Client: The target is a YCII-related domain-containing protein from Actinomycetes.

Target sequence: MPTFAVTYSYSDDTAAGRDQHRPRHVEFLQSQFDGGRLVKSGPFGPDEAPGALLLITGESKADVEALMDQDPFFQNDRVEERSIRQWNIFFGANEK

Starting nanobody: EVQLVESGGGLVQAGGSLRLSCVASGIDISNNYMAWYRQPPGNERDWVATIWGRRTYYADSVKGRFTVSRDNAKNTLYLQMNSLEPEDTATYYCWDSRGIIWGQGTLVTVSS

This is the structural model for those sequences.
Amino acid sequence: MPTFAVTYSYSDDTAAGRDQHRPRHVEFLQSQFDGGRLVKSGPFGPDEAPGALLLITGESKADVEALMDQDPFFQNDRVEERSIRQWNIFFGANEK
Amino acid sequence: EVQLVESGGGLVQAGGSLRLSCVASGIDISNNYMAWYRQPPGNERDWVATIWGRRTYYADSVKGRFTVSRDNAKNTLYLQMNSLEPEDTATYYCWDSRGIIWGQGTLVTVSS
Repeated sequence: MPTFAVTYSYSDDTAAGRDQHRPRHVEFLQSQFDGGRLVKSGPFGPDEAPGALLLITGESKADVEALMDQDPFFQNDRVEERSIRQWNIFFGANEK
Repeated sequence: EVQLVESGGGLVQAGGSLRLSCVASGIDISNNYMAWYRQPPGNERDWVATIWGRRTYYADSVKGRFTVSRDNAKNTLYLQMNSLEPEDTATYYCWDSRGIIWGQGTLVTVSS
């Protein structure tokens, strides 16, 4: 099943709103991790422009889009920009 | 295994101060994304303050009155609450995103 690189870009003015929704966002991600759809994820470091990287498995880009539309951050307009691109793993493909 | 234990709550008069503590075990909280939330009686849980790296963030309702901090040597998160108002009455919880857990909470009651 293909892997997709999902990136979120956040604006500084949504930080409070993100923190209000963050426990539900993390619960959503835990559910997808336990179900095998989320491979790895994390926010960019505190000194970077705010955002996150999520590695999501799916049959197609449309499948991944439908899944990520359920993310509380996205549903509550706390994501300024989202990109979804298929990612071909050359190194580390056998690591979990 | 991973546990967060809040303490320091109690009854305090409006205008008073309290310092809450959250002692973590089973996880090292150094530089973790950690936050305080509160649940007023009969209401939803609201975000209060966040610490991550050297950054701190506060809800508008507590900005200037509350300070979040961390003592990595004691594996403990703090919330210093000053100029308390009756609207601050709630059960306060600490939260750690990597452990995906909540503490048991500590009740703060602010009397008018």

Consultant: All the structures and outcomes here are predicted by a model, and none is measured.

Client: Numbering sequentially along each chain, what do the binder mutations Y33R in CDR1 and G53P in CDR2 do?

Consultant: Predicted affinity is far lower than for the starting design. Binder Y33 hydrogen-bonds to target D19 and R22 and rests against R22, while G53 just grazes target P46. Arginine may be repelled by R22, and proline may strain the loop, but the variant has no reliable pose to support either idea.

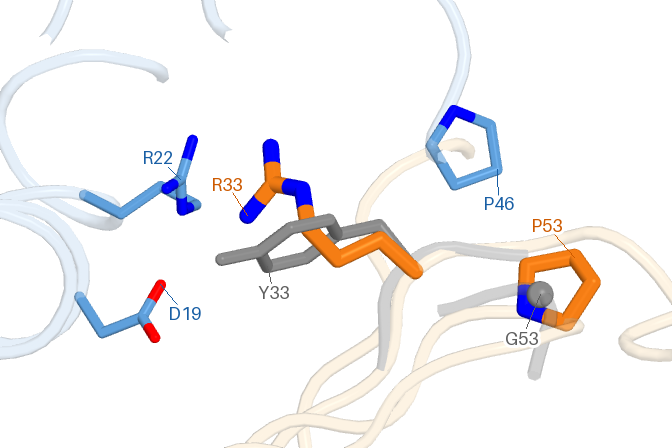
Y33R and G53P laid onto the earlier pose, with old side chains gray, new ones orange, and target D19, R22 and P46 blue. Each close-up shows one of several predicted models, with close polar atoms joined by dashes; the text goes by what most predictions agree on, which may be fewer bonds.

Client: What about R55Y in CDR2 with S97W in CDR3?

Consultant: The pair is predicted to be neutral, so it is not kept. Tyrosine lies against target P46 as arginine does, trading a hydrogen bond to that residue's backbone for one to target D47. Despite its size, W97 only brushes target V26, just like serine.

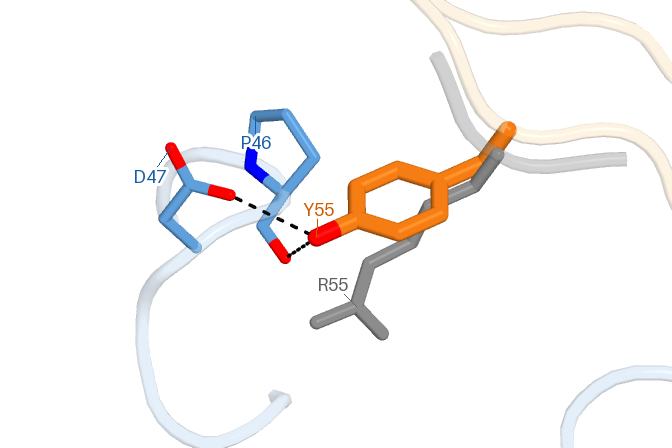
R55Y beside target P46 and D47.

Client: How does Y33W fare with the CDR3 mutations W95I and I100Y?

Consultant: It comes out behind the starting design in the prediction. Binder W95 ordinarily covers target R22, P23 and V26 along a helix, and I100 meets target V26 and Q30. Isoleucine probably cannot cover what the broad tryptophan ring does, though three mutations and an uncertain pose leave the cause open.

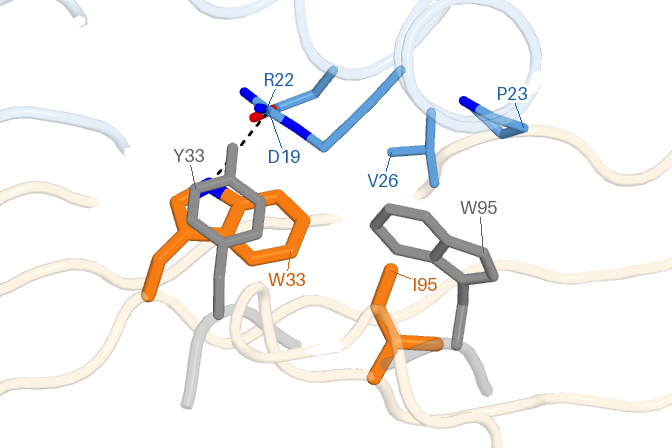
Y33W and W95I with target D19, R22, P23 and V26.

Client: And Y33W with W52F and R55S in CDR2?

Consultant: That variant is much less likely to bind, by the model. In the starting design, W52 lies along target P43 through P46, and R55 also holds P46. The new contacts cannot be placed with confidence. Smaller side chains may loosen that patch, while W33 lacks the hydroxyl that tyrosine offers target D19 and R22.

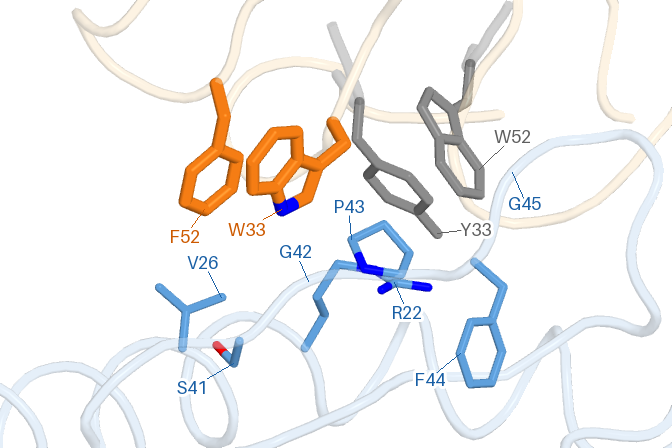
Y33W and W52F with target R22, V26 and S41 through G45.

Client: Suppose the mutations are Y33E, T50S and I100N?

Consultant: Together they are predicted to be strongly deleterious, and no dependable pose emerges. Binder Y33 and the CDR2 residue T50 both hydrogen-bond to target D19, so glutamate could bring an unwelcome negative charge near that aspartate. Asparagine would also offer target V26 less nonpolar surface than isoleucine does.

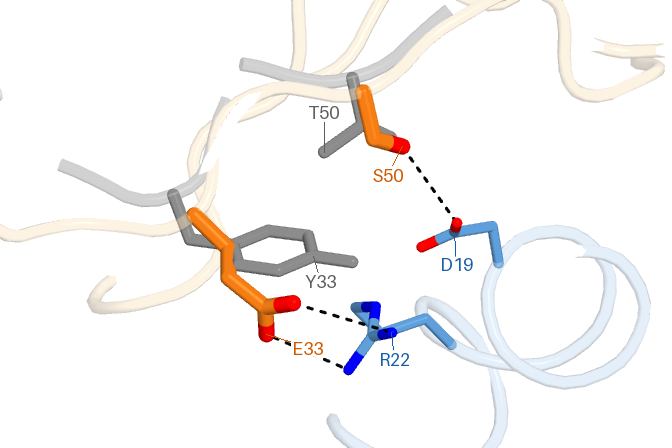
Y33E and T50S near target D19 and R22.

Client: What happens with W95D and I100M?

Consultant: Predicted affinity is much lower. Methionine preserves the hydrophobic character of position 100, but aspartate puts a small charged group where a large ring covers target R22, P23 and V26. I suspect the lost ring, although the pose is unresolved and the mutations are not separated.

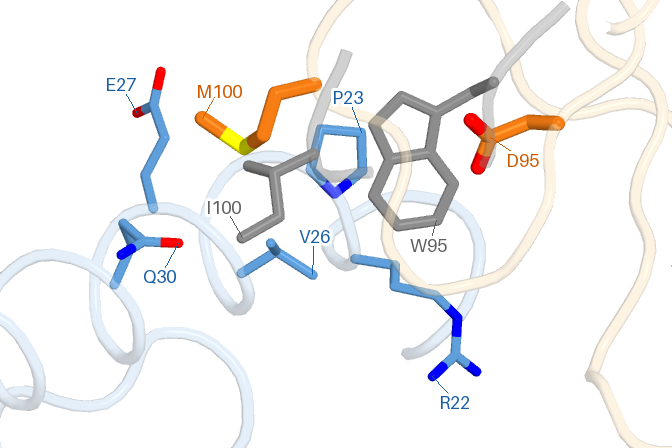
W95D and I100M with target R22, P23, V26, E27 and Q30.

Client: What does the model make of Y33F with I100V?

Consultant: They are predicted to be harmless, with no gain, so the starting design stays. F33 still rests on target R22 but loses the hydrogen bonds to D19 and R22. V100 keeps target V26 and gives up Q30. This suggests that the ring and the nonpolar contact matter more here than the hydroxyl or the extra reach.

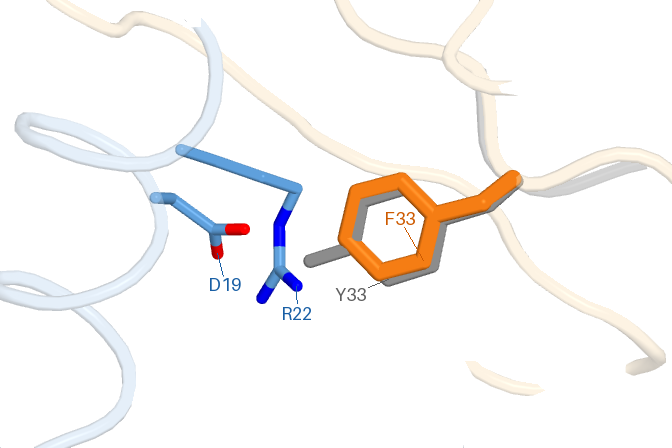
Y33F next to target D19 and R22.

Client: How about W52M and I100Q?

Consultant: This variant falls far behind in the prediction, without a trustworthy pose. It replaces the flat ring along target P43 through P46 with a flexible chain, and makes the binder's partner for target V26 and Q30 polar. Weakening two separate patches at once may be the trouble.

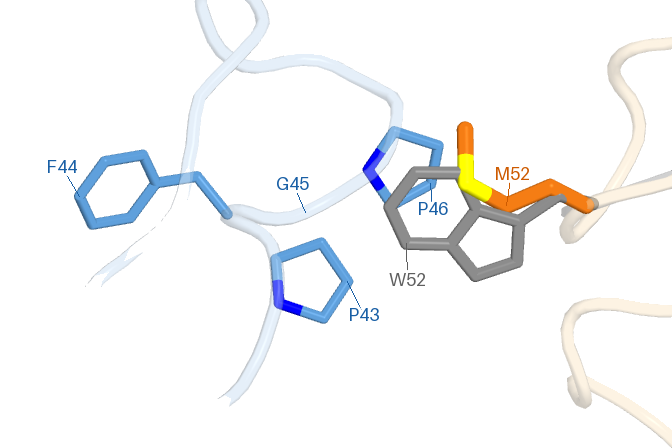
W52M laid onto the earlier pose beside target P43, F44, G45 and P46.

Client: And two CDR3 mutations, S97A and I100S?

Consultant: The model makes this variant less likely to bind. S97 has only a glancing contact with target V26, whereas I100 sits against both V26 and Q30. A small polar serine at 100 plausibly forfeits that packing, but the new arrangement is uncertain.

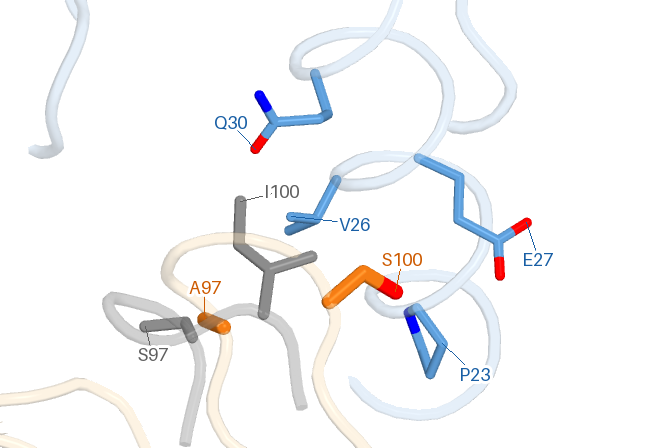
S97A and I100S with target P23, V26, E27 and Q30.

Client: What comes of T50R, W52H and I100H?

Consultant: Predicted affinity is about unchanged, and the mutations are not carried forward. R50 replaces threonine's hydrogen bond to target D19 with packing and a salt bridge, though it nears the positive target R22. H52 loses tryptophan's contacts, H100 retains target V26 and Q30, and binder D46 gains a hydrogen bond to target Q20. Gains and losses may cancel.

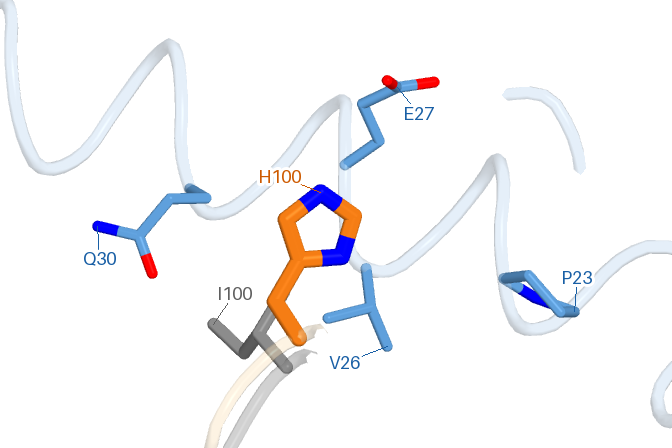
I100H with target P23, V26, E27 and Q30.

Client: Where do Y33H, T50L and I100L land?

Consultant: They come out well behind the starting design in the prediction, a large loss. Leucine at 50 cannot reproduce threonine's hydrogen bond to target D19, and histidine may fit target R22 less well than tyrosine. L100 stays hydrophobic but changes shape. With no settled pose, these remain possibilities.

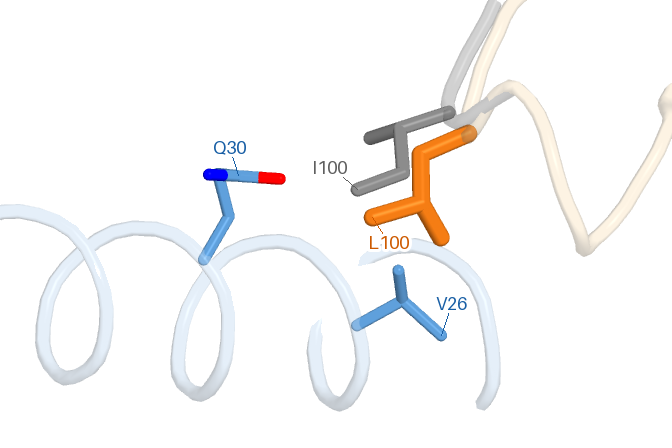
I100L laid onto the earlier pose near target V26 and Q30.

Client: What about S97M and G99A in CDR3?

Consultant: Predicted affinity is higher, making this the best design so far. Where serine only skims target V26, methionine settles against both V26 and R22. Its flexible nonpolar chain seems to reach a surface that the rigid W97 does not. Position 99 has no lasting target contact before or after, though alanine could contribute by shaping the loop. Both mutations are kept.

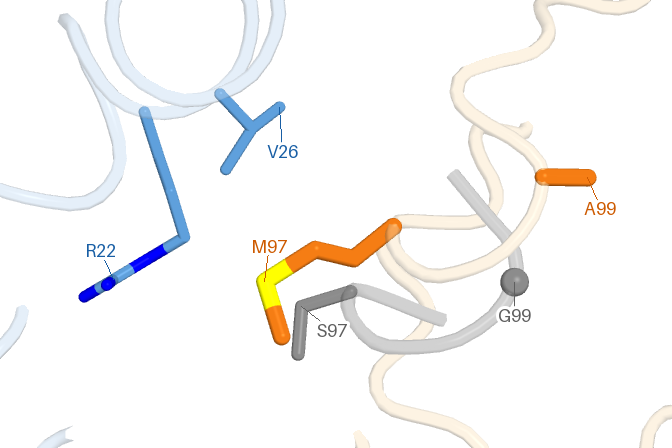
S97M and G99A with target R22 and V26.

Client: On that design, what do Y33D, R55K and I100R do?

Consultant: They are predicted to be very harmful, and the model cannot place the binder reliably. The variant removes the ring against target R22, alters the side chain resting on target P46, and puts a charge where isoleucine meets target V26. Repulsion between binder D33 and target D19 may add to the cost.

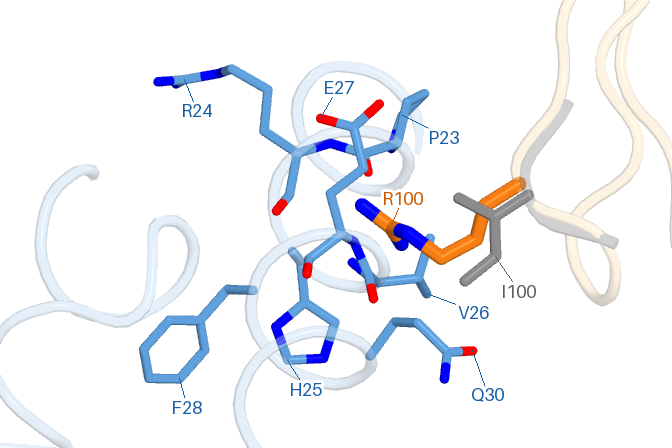
I100R laid onto the earlier pose beside target P23 through F28 and Q30.

Client: And R55S together with W95T?

Consultant: Binding is far less likely, by the model, than for the best design so far. Both side chains shrink, presumably giving up R55's contact with target P46 and W95's coverage of target R22, P23 and V26. The pose is unclear, but the result fits the other variants that replace W95.

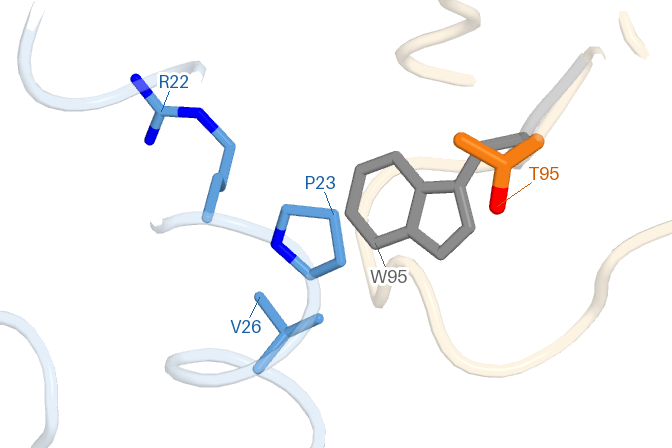
W95T laid onto the earlier pose with target R22, P23 and V26.

Client: How does T50R do with W52D?

Consultant: The pair is predicted to be beneficial, and both join the best design so far. R50 again exchanges a hydrogen bond for packing and a salt bridge with target D19, despite nearby target R22. In the design carrying M97, W52 only grazes target P43, so little may be lost when D52 makes no stable contact. The salt bridge is a plausible source of the gain, but it is not isolated.

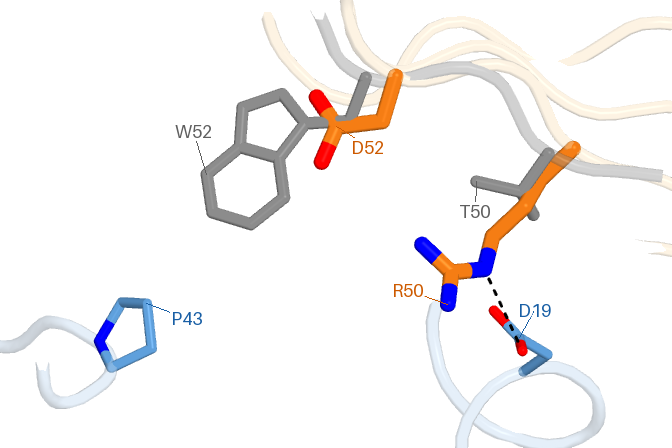
T50R and W52D with target D19 and P43.

Client: From there, what is the effect of Y33N and W95P?

Consultant: Predicted affinity is far lower. The binder shifts on the target, and neither new residue holds a steady contact. Y33's bonds to target D19 and R22 disappear along with W95's packing on the helix, which suggests that these rings help seat the binder. Proline may also distort the base of CDR3.

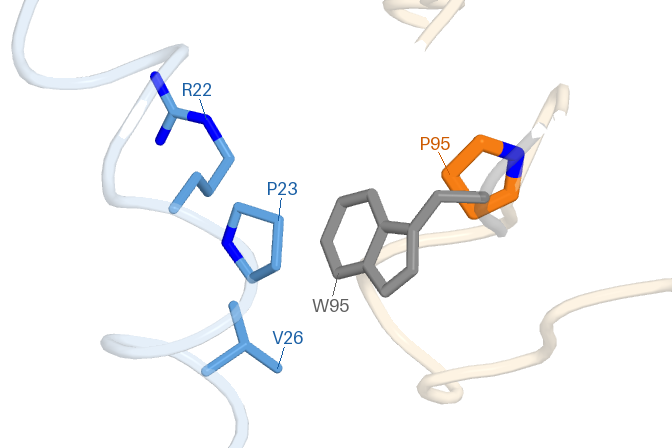
W95P with target R22, P23 and V26.

Client: What if Y33F is paired with R50F?

Consultant: That combination is predicted to be strongly deleterious. F33 still touches target R22 and F50 lies against target D19, but the tyrosine's hydrogen bonds and the arginine's salt bridge are gone. Since Y33F is tolerated in an earlier variant, I suspect R50F or the combined loss, which would cover a charged aspartate while taking away its polar partners.

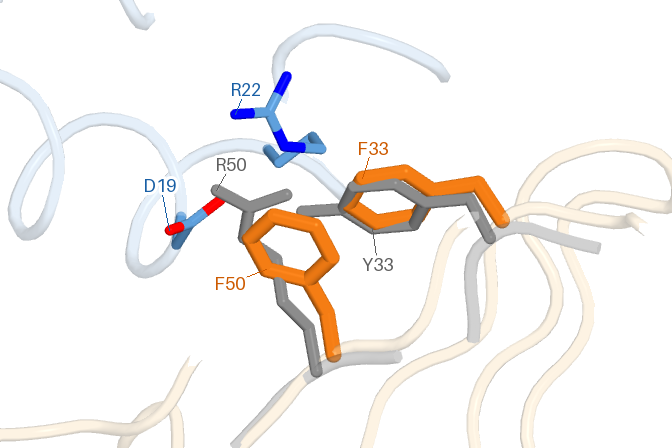
R50F and Y33F beside target D19 and R22.

Client: What about R50T and Y57R in CDR2, with R98K in CDR3?

Consultant: This variant comes out ahead in the prediction and becomes the best design so far. The restored T50 only brushes target D19, but R57 takes over the salt bridge, also near target R22, where tyrosine has no steady contact. Binder W47 gains packing on target Q20 as binder D46 loses its hydrogen bond there. Position 98 has no lasting contact either way. Arginine may approach D19 more comfortably from 57, though the three mutations share the result.

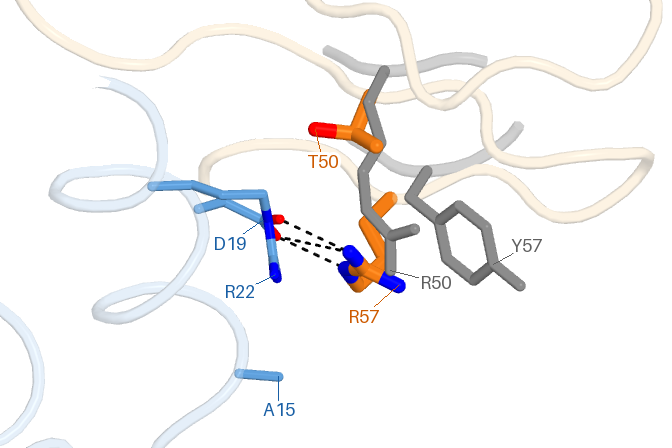
R50T and Y57R with target A15, D19 and R22.

Client: How do Y33F and I100V behave in this setting?

Consultant: They are predicted to be neutral again and are not kept. F33 retains its packing on target R22 without the hydrogen bonds, and V100 holds target V26 but not Q30. Meanwhile binder T50 regains a hydrogen bond to target D19 and R57 leans on target A15, which may compensate.

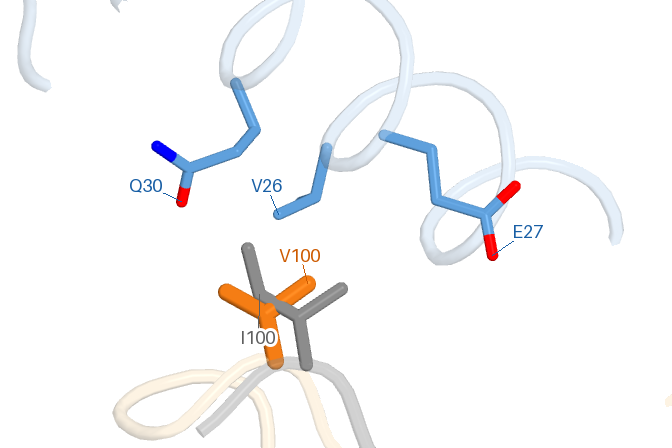
I100V near target V26, E27 and Q30.

Client: Which design is best overall?

Consultant: It is the one carrying W52D, Y57R, S97M, R98K and G99A, with position 50 back to threonine. Its predicted affinity is far higher than the starting design's, and its interface is modelled with confidence.

Final sequence: EVQLVESGGGLVQAGGSLRLSCVASGIDISNNYMAWYRQPPGNERDWVATIDGRRTRYADSVKGRFTVSRDNAKNTLYLQMNSLEPEDTATYYCWDMKAIIWGQGTLVTVSS

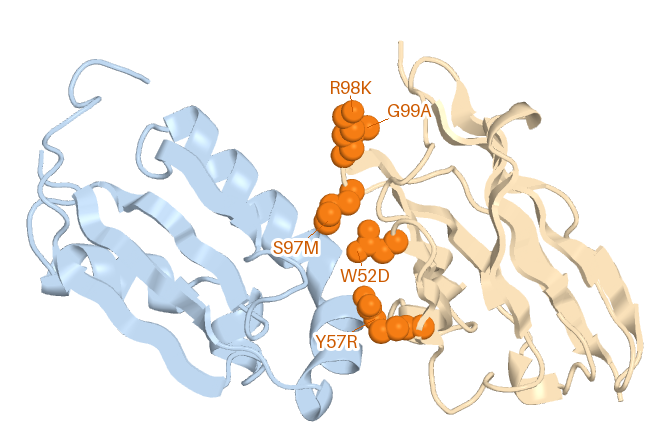
The whole final complex, with the target pale blue, the binder pale orange, and side chains that differ from the start as orange spheres.

Client: So what does this target want from a binder?

Consultant: The predictions favor polar partners for target D19 beside broad nonpolar coverage of target R22, P23 and V26. For D19, that means an arginine at binder position 57 or 50, with R57 and T50 in the best design. For the neighbouring surface, they favor tyrosine or phenylalanine at 33, tryptophan at 95 and flexible methionine at 97. Isoleucine suits position 100, with valine and histidine tolerated in the combinations seen.

The binder's framework also carries part of the modelled interface, though no variant tests it. Y37 hydrogen-bonds to the backbone of target D19, the backbones of R45 and W47 bond to target Q20, W47 covers target A16, D19 and Q20, and Y37 and W102 rest on target P23. Binder W52, by contrast, appears dispensable when an arginine engages D19.

The predictions disfavor variants that replace W95, put a charged or small polar residue at 33, use a bulky nonpolar residue at 50, or place serine, an amide or arginine at 100. Every variant combines mutations, so these preferences for individual positions remain inferences.